# Fitting a minibinder to a DUF2441 protein

This site on a DUF2441 domain-containing protein from Bradyrhizobium poses a mixed chemical problem. Its strands offer backbone groups for hydrogen bonding, while nonpolar and charged side chains lie close together, and a 66-residue minibinder must accommodate them all. Every structure and binding effect here is a computed prediction and may be mistaken.

Target sequence: MTVENGSTVQVPAVKFLKQVQAGNINCPTLPTVAAEVAQHYVMLCRELIMEEIRLAEFKGEPPSRQRCLFACETVEEARYWKQLVGPGSTICELTCTGTIHRVDASLLLGDSEPLSVTRERARNYWRGEAGESPQWETLFVGEAKVTAIGL

Starting binder: MIKLYWIYSEEQQELAEIMKKELEEMGIDPEQPIGAKVTDLDGETKDIASFRALQYALGWFSFKAN

Predicted starting complex, target first:
């Protein structure tokens, strides 16, 4: 696979790494892309730990981060997250019936830490506990009706 | 009944549909990552798979080459 300037490329990470090893990737942004791949795997390890703790210690009762809709309880929270998603996004108001779990995403920011610390952060996250500077998100599973758009 | 706010991105939703097709091609149930049924203002109901949830479930990454 050849990575071209200005293009978004969807690849399985292992195929990308094999192309790098083969010398087939020739672009000036390779160190940045390699760092992004590494950060992606750090994120995946955290997500696997999150799901393991949810199942093992919380009986799988909170919505899974792998099978939910990520939402916000307030417009102010939504405006914050909208900035991270980008200017092409819009805020939709939903009326919801189902299961929700309000959680602090700031607890997921750790890296270069012992796995016991990562697991304790996961427990605090699933308990719904707040860190020092909470970044609230709401995990939702169920049915929803859009009642307004363009907020 | 609870009021929530959802950040909708057409780009992310298009990527989510691509990821669902990849699940189908791999023989994996494409509805596994679906957490919500959403009815739009026109009354049309769709099963919504979140782009974030699909990323976490599949272990894929995307990047821009500049």
């Amino acid at each position: 696979m050849t990575v071209e300037n200005g293009s978004t490329v969807q690849v399985p990470a292992v195929k990308f790494l094999k192309q790098v090893q083969a010398g087939n990737i020739n672009c000036p942004t390779l160190p940045t892309v390699a760092a992004e791949v590494a950060q992606h795997y750090v994120m995946l390890c955290r997500e696997l730990i999150m799901e393991e703790i949810r199942l093992a210690e919380f009986k799988g009762e909170p919505p899974s981060r792998q099978r939910c809709l990520f939402a916000c309880e307030t417009v102010e929270e939504a405006r914050y997250w909208k900035q991270l998603v980008g200017p092409g996004s819009t805020i939709c108001e939903l009326t919801c019936t189902g299961t929700i779990h309000r959680v602090d995403a700031s607890l997921l920011l750790g890296d270069s830490e012992p796995l016991s610390v990562t697991r304790e952060r996961a427990r605090n996250y699933w308990r719904g506990e707040a860190g020092e500077s909470p970044q609230w998100e709401t995990l939702f599973v169920g049915e929803a009706k859009v009642t307004a758009i363009g907020l | 009944m609870i009021k929530l706010y959802w950040i909708y991105s057409e780009e992310q939703q298009e990527l989510a549909e691509i990821m669902k097709k990849e699940l189908e091609e791999m023989g994996i149930d494409p509805e596994q990552p679906i957490g919500a049924k959403v009815t739009d203002l026109d009354g049309e109901t769709k099963d919504i798979a979140s782009f974030r949830a699909l990323q976490y479930a599949l272990g894929w990454f995307s990047f821009k080459a500049n």

Each variant alters the binder and is compared with the template, the leading design at that point. The starting binder is the first template.

## 1. A36G and R52K

Binder strand residue A36 rests on target L69 and F140, while helical R52 touches target F70 and forms a salt bridge with E137. What follows from A36G with R52K?

The variant ranks worse. K52 keeps both interactions, but G36 only grazes target L69 and leaves F140. Losing alanine's methyl group, and loosening the strand with glycine, is the likelier cause.

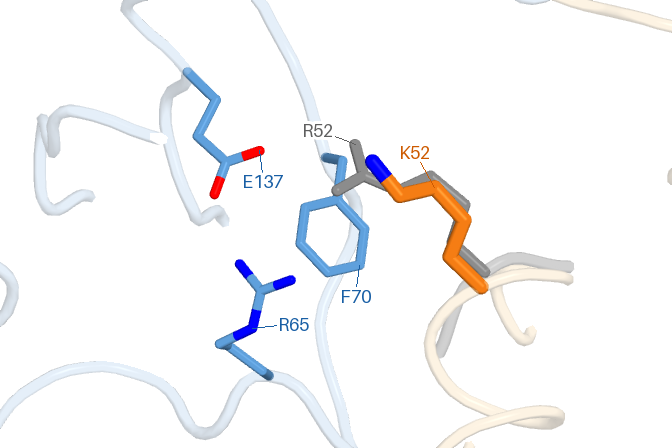
R52K is shown near target R65, F70 and E137, with the old side chain gray, the new one orange and target residues blue. The close-ups each come from a single predicted structure, whose polar contacts are dashed; the text goes by what most predictions agree on, which may be fewer bonds.

## 2. Y8W and V38F

In the binder's strands, Y8 meets target T90 through side chain and backbone, and V38 skims target L94, A144 and V146. How do Y8W and V38F fare?

They score below the template. F38 presses against those residues and target L69, while W8 keeps only the backbone bond. Either larger ring may fit awkwardly, despite the added contact at 38.

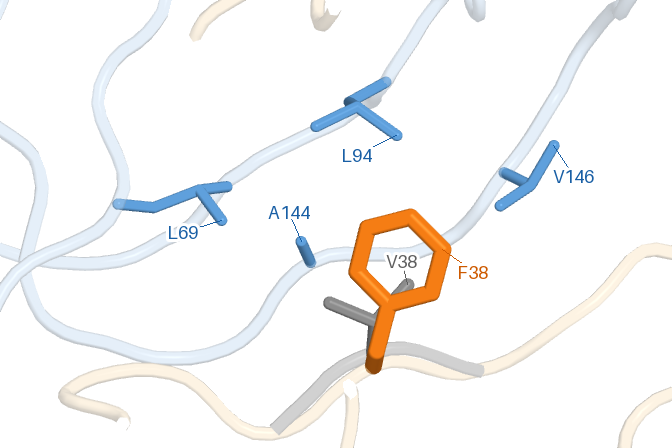
V38F is shown among target L69, L94, A144 and V146.

## 3. Y5I and A53E

Binder strand residue Y5 covers target C72 through V75, I91, E93 and L151, and helical A53 touches target Q66. What do Y5I and A53E do?

The pair is predicted to destabilize the complex. I5 gains target A78 but loses E73, I91 and L151, while E53 stays on target Q66. Isoleucine probably cannot cover the surface that the ring spans, although the new charge may also contribute.

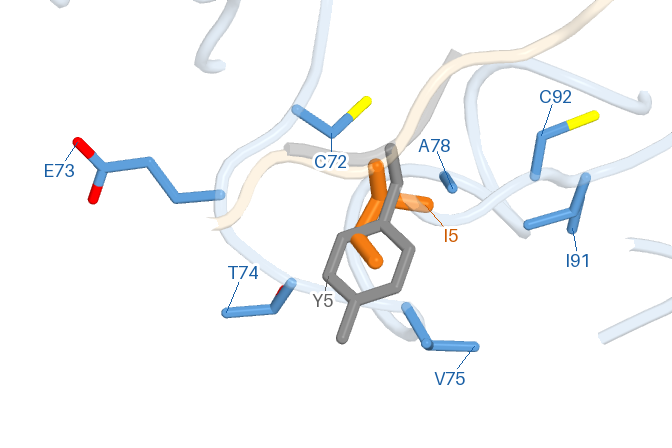
Y5I is shown beside target C72 through V75, A78 and I91.

## 4. F61V and F63Y

On the binder's fourth strand, F61 contacts target V11, P12, A13, F16, V37 and H40, and F63 contacts target V3, V9, F16 and V33. Where does F61V with F63Y rank?

It ranks better and becomes the template. V61 forms a backbone hydrogen bond with target V11 and touches A13, V37, H40 and Y41. Binder Y63 leaves target V3 but adds V11 and V37. Valine favors strand geometry and may improve the pairing, though neither change is tested alone.

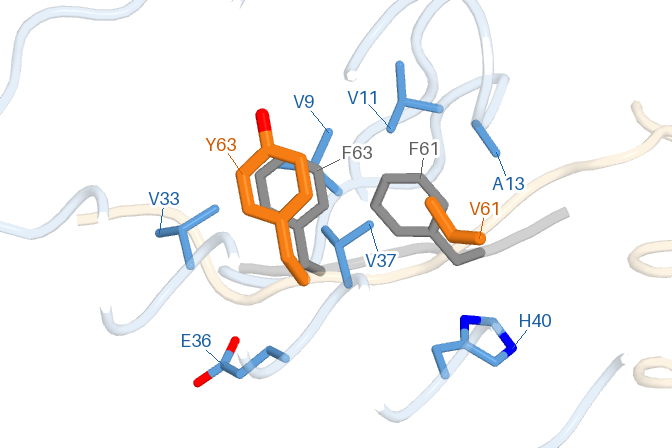
F61V and F63Y are shown with target V9, V11, A13, V33, V37 and H40.

## 5. Q12R and A53T

In the binder's helices, Q12 brushes target V85 and A53 sits against target Q66. What is the effect of Q12R with A53T?

The variant scores below the template. R12 settles onto target V85, but T53 draws away from target Q66, and binder Q32 and I34 lose their backbone bonds to target R67. Threonine's branching suits helices poorly and may disturb this region.

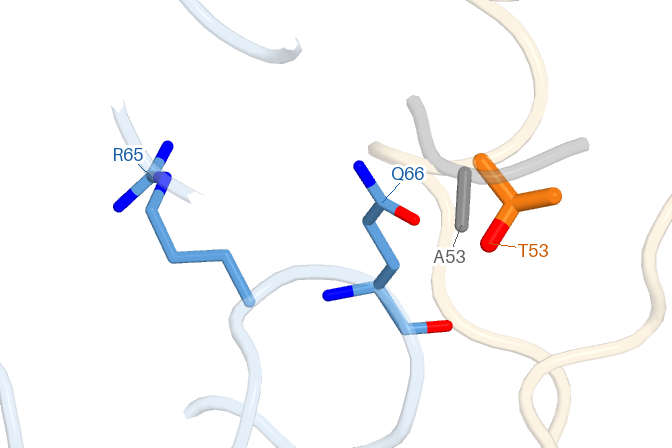
A53T is shown beside target R65 and Q66.

## 6. V38I and A53T

Binder V38 lightly contacts target L69, L94, A144 and V146, and A53 meets target Q66. What happens when V38I accompanies A53T?

This combination ranks worse. I38 leans on target L69, while T53 touches target R65 and Q66 and hydrogen bonds to the R65 backbone. Binder I34 again loses its bond to target R67. The shared threonine is a plausible cause, but its partners may carry costs too.

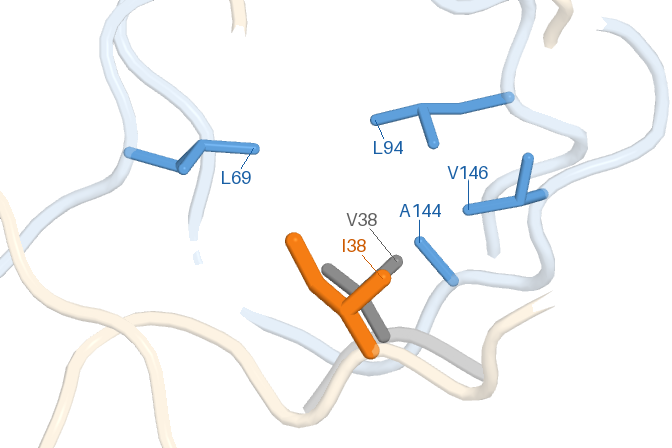
V38I is shown among target L69, L94, A144 and V146.

## 7. P33F and G35P

In a binder loop, P33 grazes target Q66, R67 and C68, and G35 bonds to the backbone of target G142. How does the complex respond to P33F with G35P?

The changes are predicted to stabilize it, and both join the template. P35 keeps the backbone bond and nestles against target R67, C68 and L69, whereas F33 makes only glancing contact. Proline plausibly adds surface and stiffens the loop, but its share cannot be separated from that of F33.

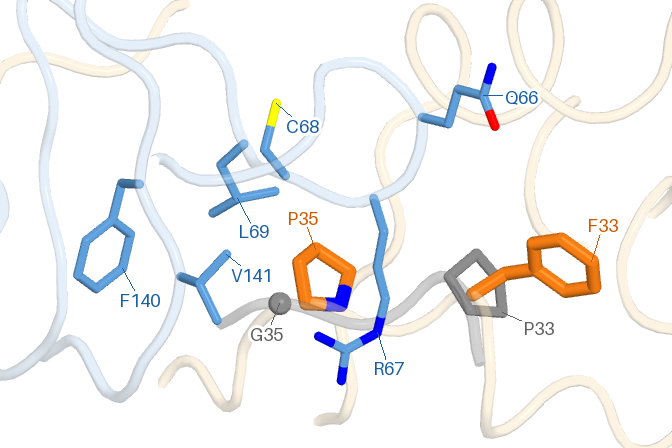
G35P and P33F are shown with target Q66 through L69, F140 and V141.

## 8. F33K and T39S

Binder F33 brushes target Q66 and R67, while strand residue T39 pairs with the backbone of target A144 and V146 and touches K145. What comes of F33K with T39S?

The variant ranks far worse. S39 retains threonine's contacts and K33 skims target Q66, so the contacts do not explain the size of the drop. Serine's weaker preference for strands may matter.

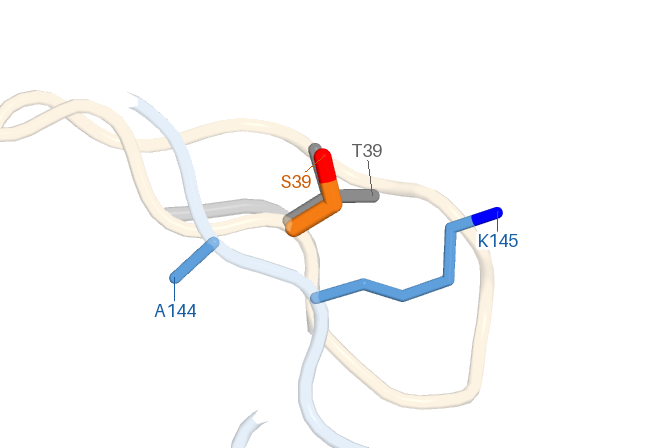
T39S is shown beside target A144 and K145.

## 9. Q32E and V38Y

The backbone of binder loop residue Q32 bonds to target R67, and V38 lies loosely against target L69, L94, A144 and V146. How do Q32E and V38Y score?

They fall far below the template. E32 keeps its bond and Y38 presses on target A144 and V146, but binder P35 and A36 lose target L69, and binder I34 loses target R67. The bulky tyrosine may displace this stretch; the added charge could also play a part.

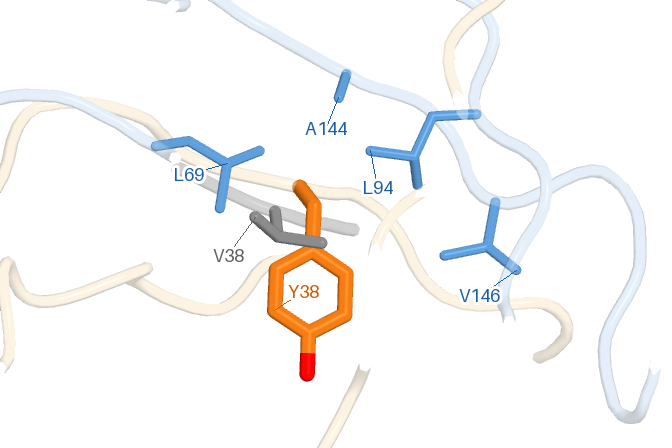
V38Y is shown among target L69, L94, A144 and V146.

## 10. L4M and A53F

Binder strand residue L4 nests among target A71, E73, C96, T138 and F140, and A53 touches target Q66. What is expected of L4M with A53F?

They are predicted to destabilize the complex greatly. M4 trades target E73 for I100. F53 adds target E47 and R65, but binder R52 loses target F70 and E137, and binder Y56 loses its hydrogen bond to target R65. The ring probably pushes its neighbors out of place.

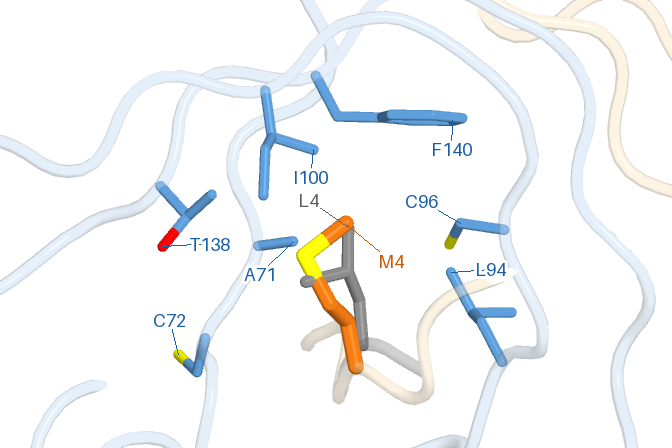
L4M is shown with target A71, C96, I100, T138 and F140.

## 11. L41P and A53Y

Binder loop residue L41 lies on target V146, T147 and I149, and A53 on target Q66. Where do L41P and A53Y leave the design?

It ranks far worse. P41 loses target T147, and Y53 reaches target E47 as well as Q66. Binder R52 again parts from target F70 and E137, suggesting that a ring at 53 shifts the helix. Proline may add its own penalty.

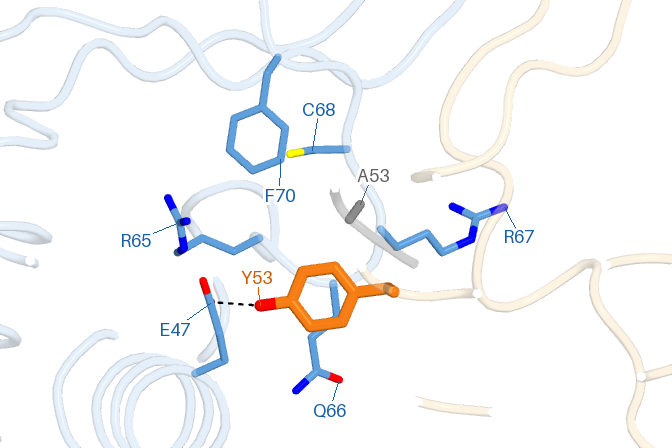
A53Y is shown near target E47, R65, Q66 and F70.

## 12. K37L and T39I

Binder K37 and T39 form backbone hydrogen bonds along target G142, A144 and V146. What do the nonpolar changes K37L and T39I bring?

The variant scores far below the template. L37 contacts target L69, F140 and E143, I39 hardly reaches the target, and both positions lose their backbone bonds. The strand apparently shifts, and nonpolar contact seems a poor substitute for its pairing.

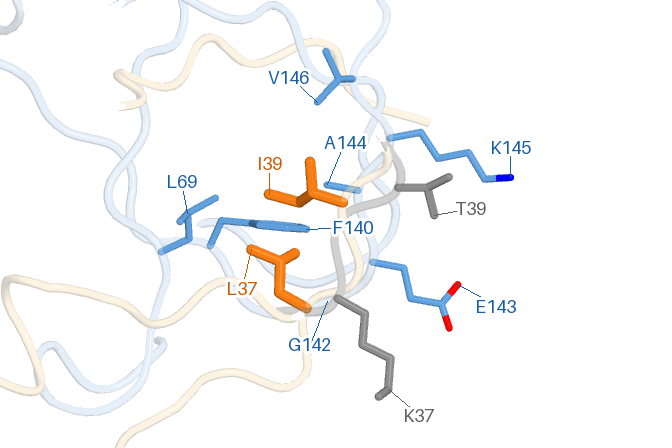
K37L and T39I are shown with target L69, F140 and G142 through V146.

## 13. I48M and K64H

In the binder's strands, I48 grazes target L69 and K64 grazes target G6 and S7. How does I48M with K64H compare?

It ranks about level, and the template stays. M48 remains marginal, while H64 touches target T8 and hydrogen bonds to Q10. Nearby, binder Y63 and A65 gain backbone bonds as binder W60 loses its bond to target H40, so gains and losses may cancel.

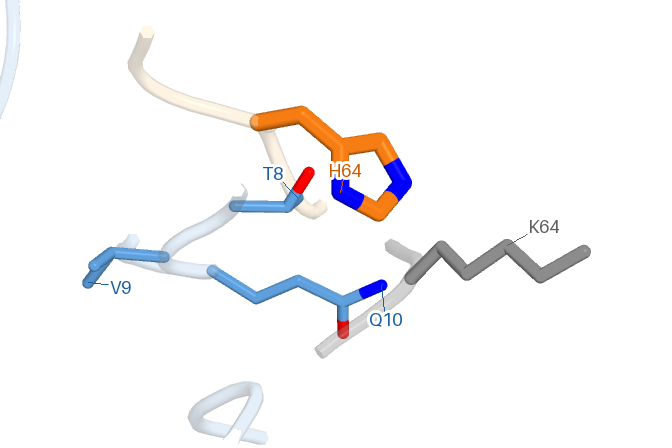
K64H is shown near target T8, V9 and Q10, with the old binder overlaid on the new pose.

## 14. F33L and A36M

Binder F33 skims target Q66 and R67, and A36 rests on target L69. What results from F33L with A36M?

A large destabilization of the complex is predicted. L33 remains peripheral and M36 touches target C68 and L69, but binder P35 loses both, and binder I34 loses its bond to target R67. Methionine may crowd out the proline. However, both variants that replace F33 fare badly, so that ring could matter in ways its target contacts do not reveal.

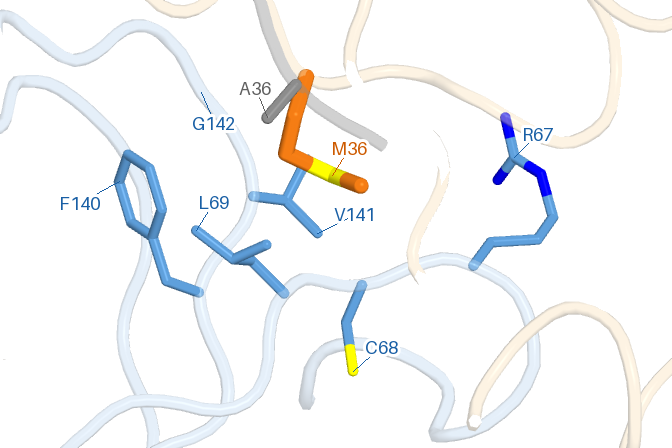
A36M is shown with target R67 through L69 and F140 through G142.

## 15. I2T and R52Q

Binder strand residue I2 pairs with target C96 and touches I100. Binder R52 meets target F70 and E137, close to the like-charged R65. What do I2T and R52Q do?

They score about even with the template and are not kept. T2 preserves its contacts, and Q52 holds target F70 without the salt bridge. That bridge may be worth little, perhaps because nearby repulsion offsets it.

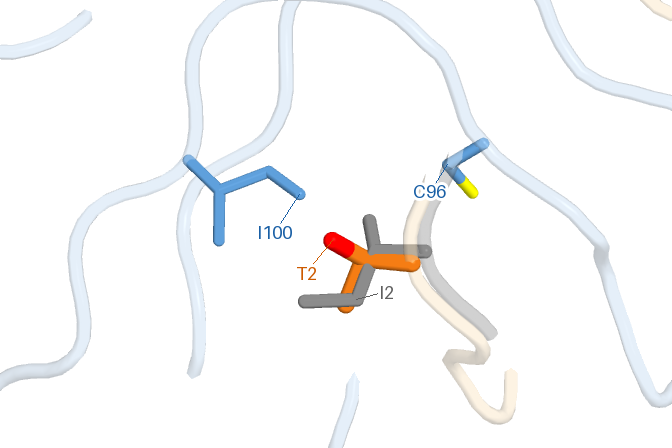
I2T is shown beside target C96 and I100.

## 16. Y5V and G59S

Binder Y5 spans target C72 through V75, I91, E93 and L151, while loop residue G59 brushes target A13, H40, Y41 and L44. How does Y5V with G59S rank?

It ranks worse. S59 gains hydrogen bonds to target A13 and H40, but V5, while reaching target A78, loses E73, I91 and L151. Isoleucine shows the same pattern, pointing to the missing ring as the likely cost.

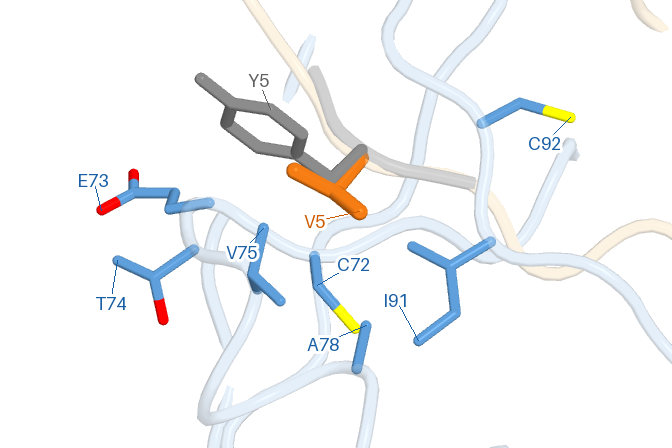
Y5V is shown beside target C72 through V75, A78 and I91.

## 17. F51L and A65I

Binder helix residue F51 touches target Q10, and strand residue A65 pairs with target S7. What follows from F51L with A65I?

Predicted stability is essentially unchanged, so the template stands. L51 has no consistent target contact, while I65 touches target V3 and pairs with G6 instead. A gain at one position may balance a loss at the other.

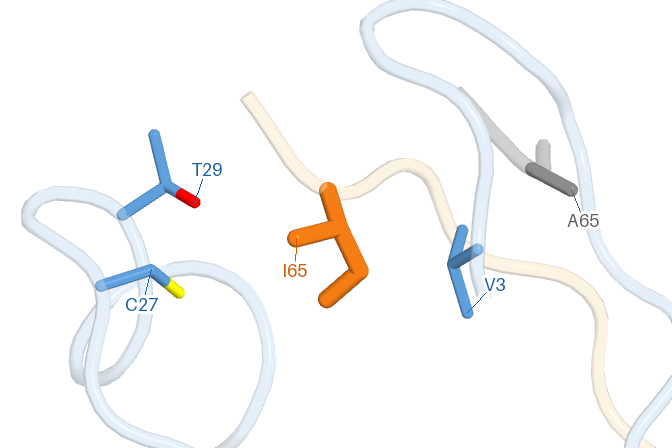
A65I is shown near target V3, C27 and T29, with the old binder overlaid on the new pose.

## What the target wants

The best design carries P33F, G35P, F61V and F63Y. It ranks far better than the starting binder, and its interface is predicted with confidence.

Final binder: MIKLYWIYSEEQQELAEIMKKELEEMGIDPEQFIPAKVTDLDGETKDIASFRALQYALGWVSYKAN

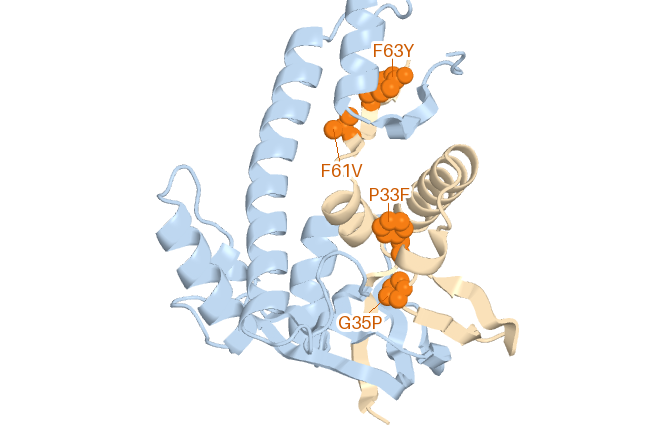
The whole final complex is shown with the target pale blue, the binder pale orange and side chains that differ from the start as orange spheres.

The predictions favor a binder anchored by backbone pairing. Binder residues 2 to 8 run along target T90 to C96, binder 35 to 39 along target G142 to V146, and binder 61 to 65 along target S7 to V11. Binder L4, I7, L41 and Y56 add broad side-chain contact.

Because changes come in pairs, preferences at single binder positions remain inferences. The models favor a wide aromatic side chain at 5, phenylalanine at 33 with proline at 35, and compact valine at 61 with tyrosine at 63. They prefer alanine at 36 and 53, valine at 38, and the original lysine and threonine at 37 and 39. Positions 2, 48, 51, 52, 64 and 65 appear more tolerant.

The predictions argue against shortening 5, enlarging 36, 38 or 53, and placing glycine at 36. Above all, they disfavor side chains that gain contacts of their own while dislodging their neighbors or breaking the strand pairing.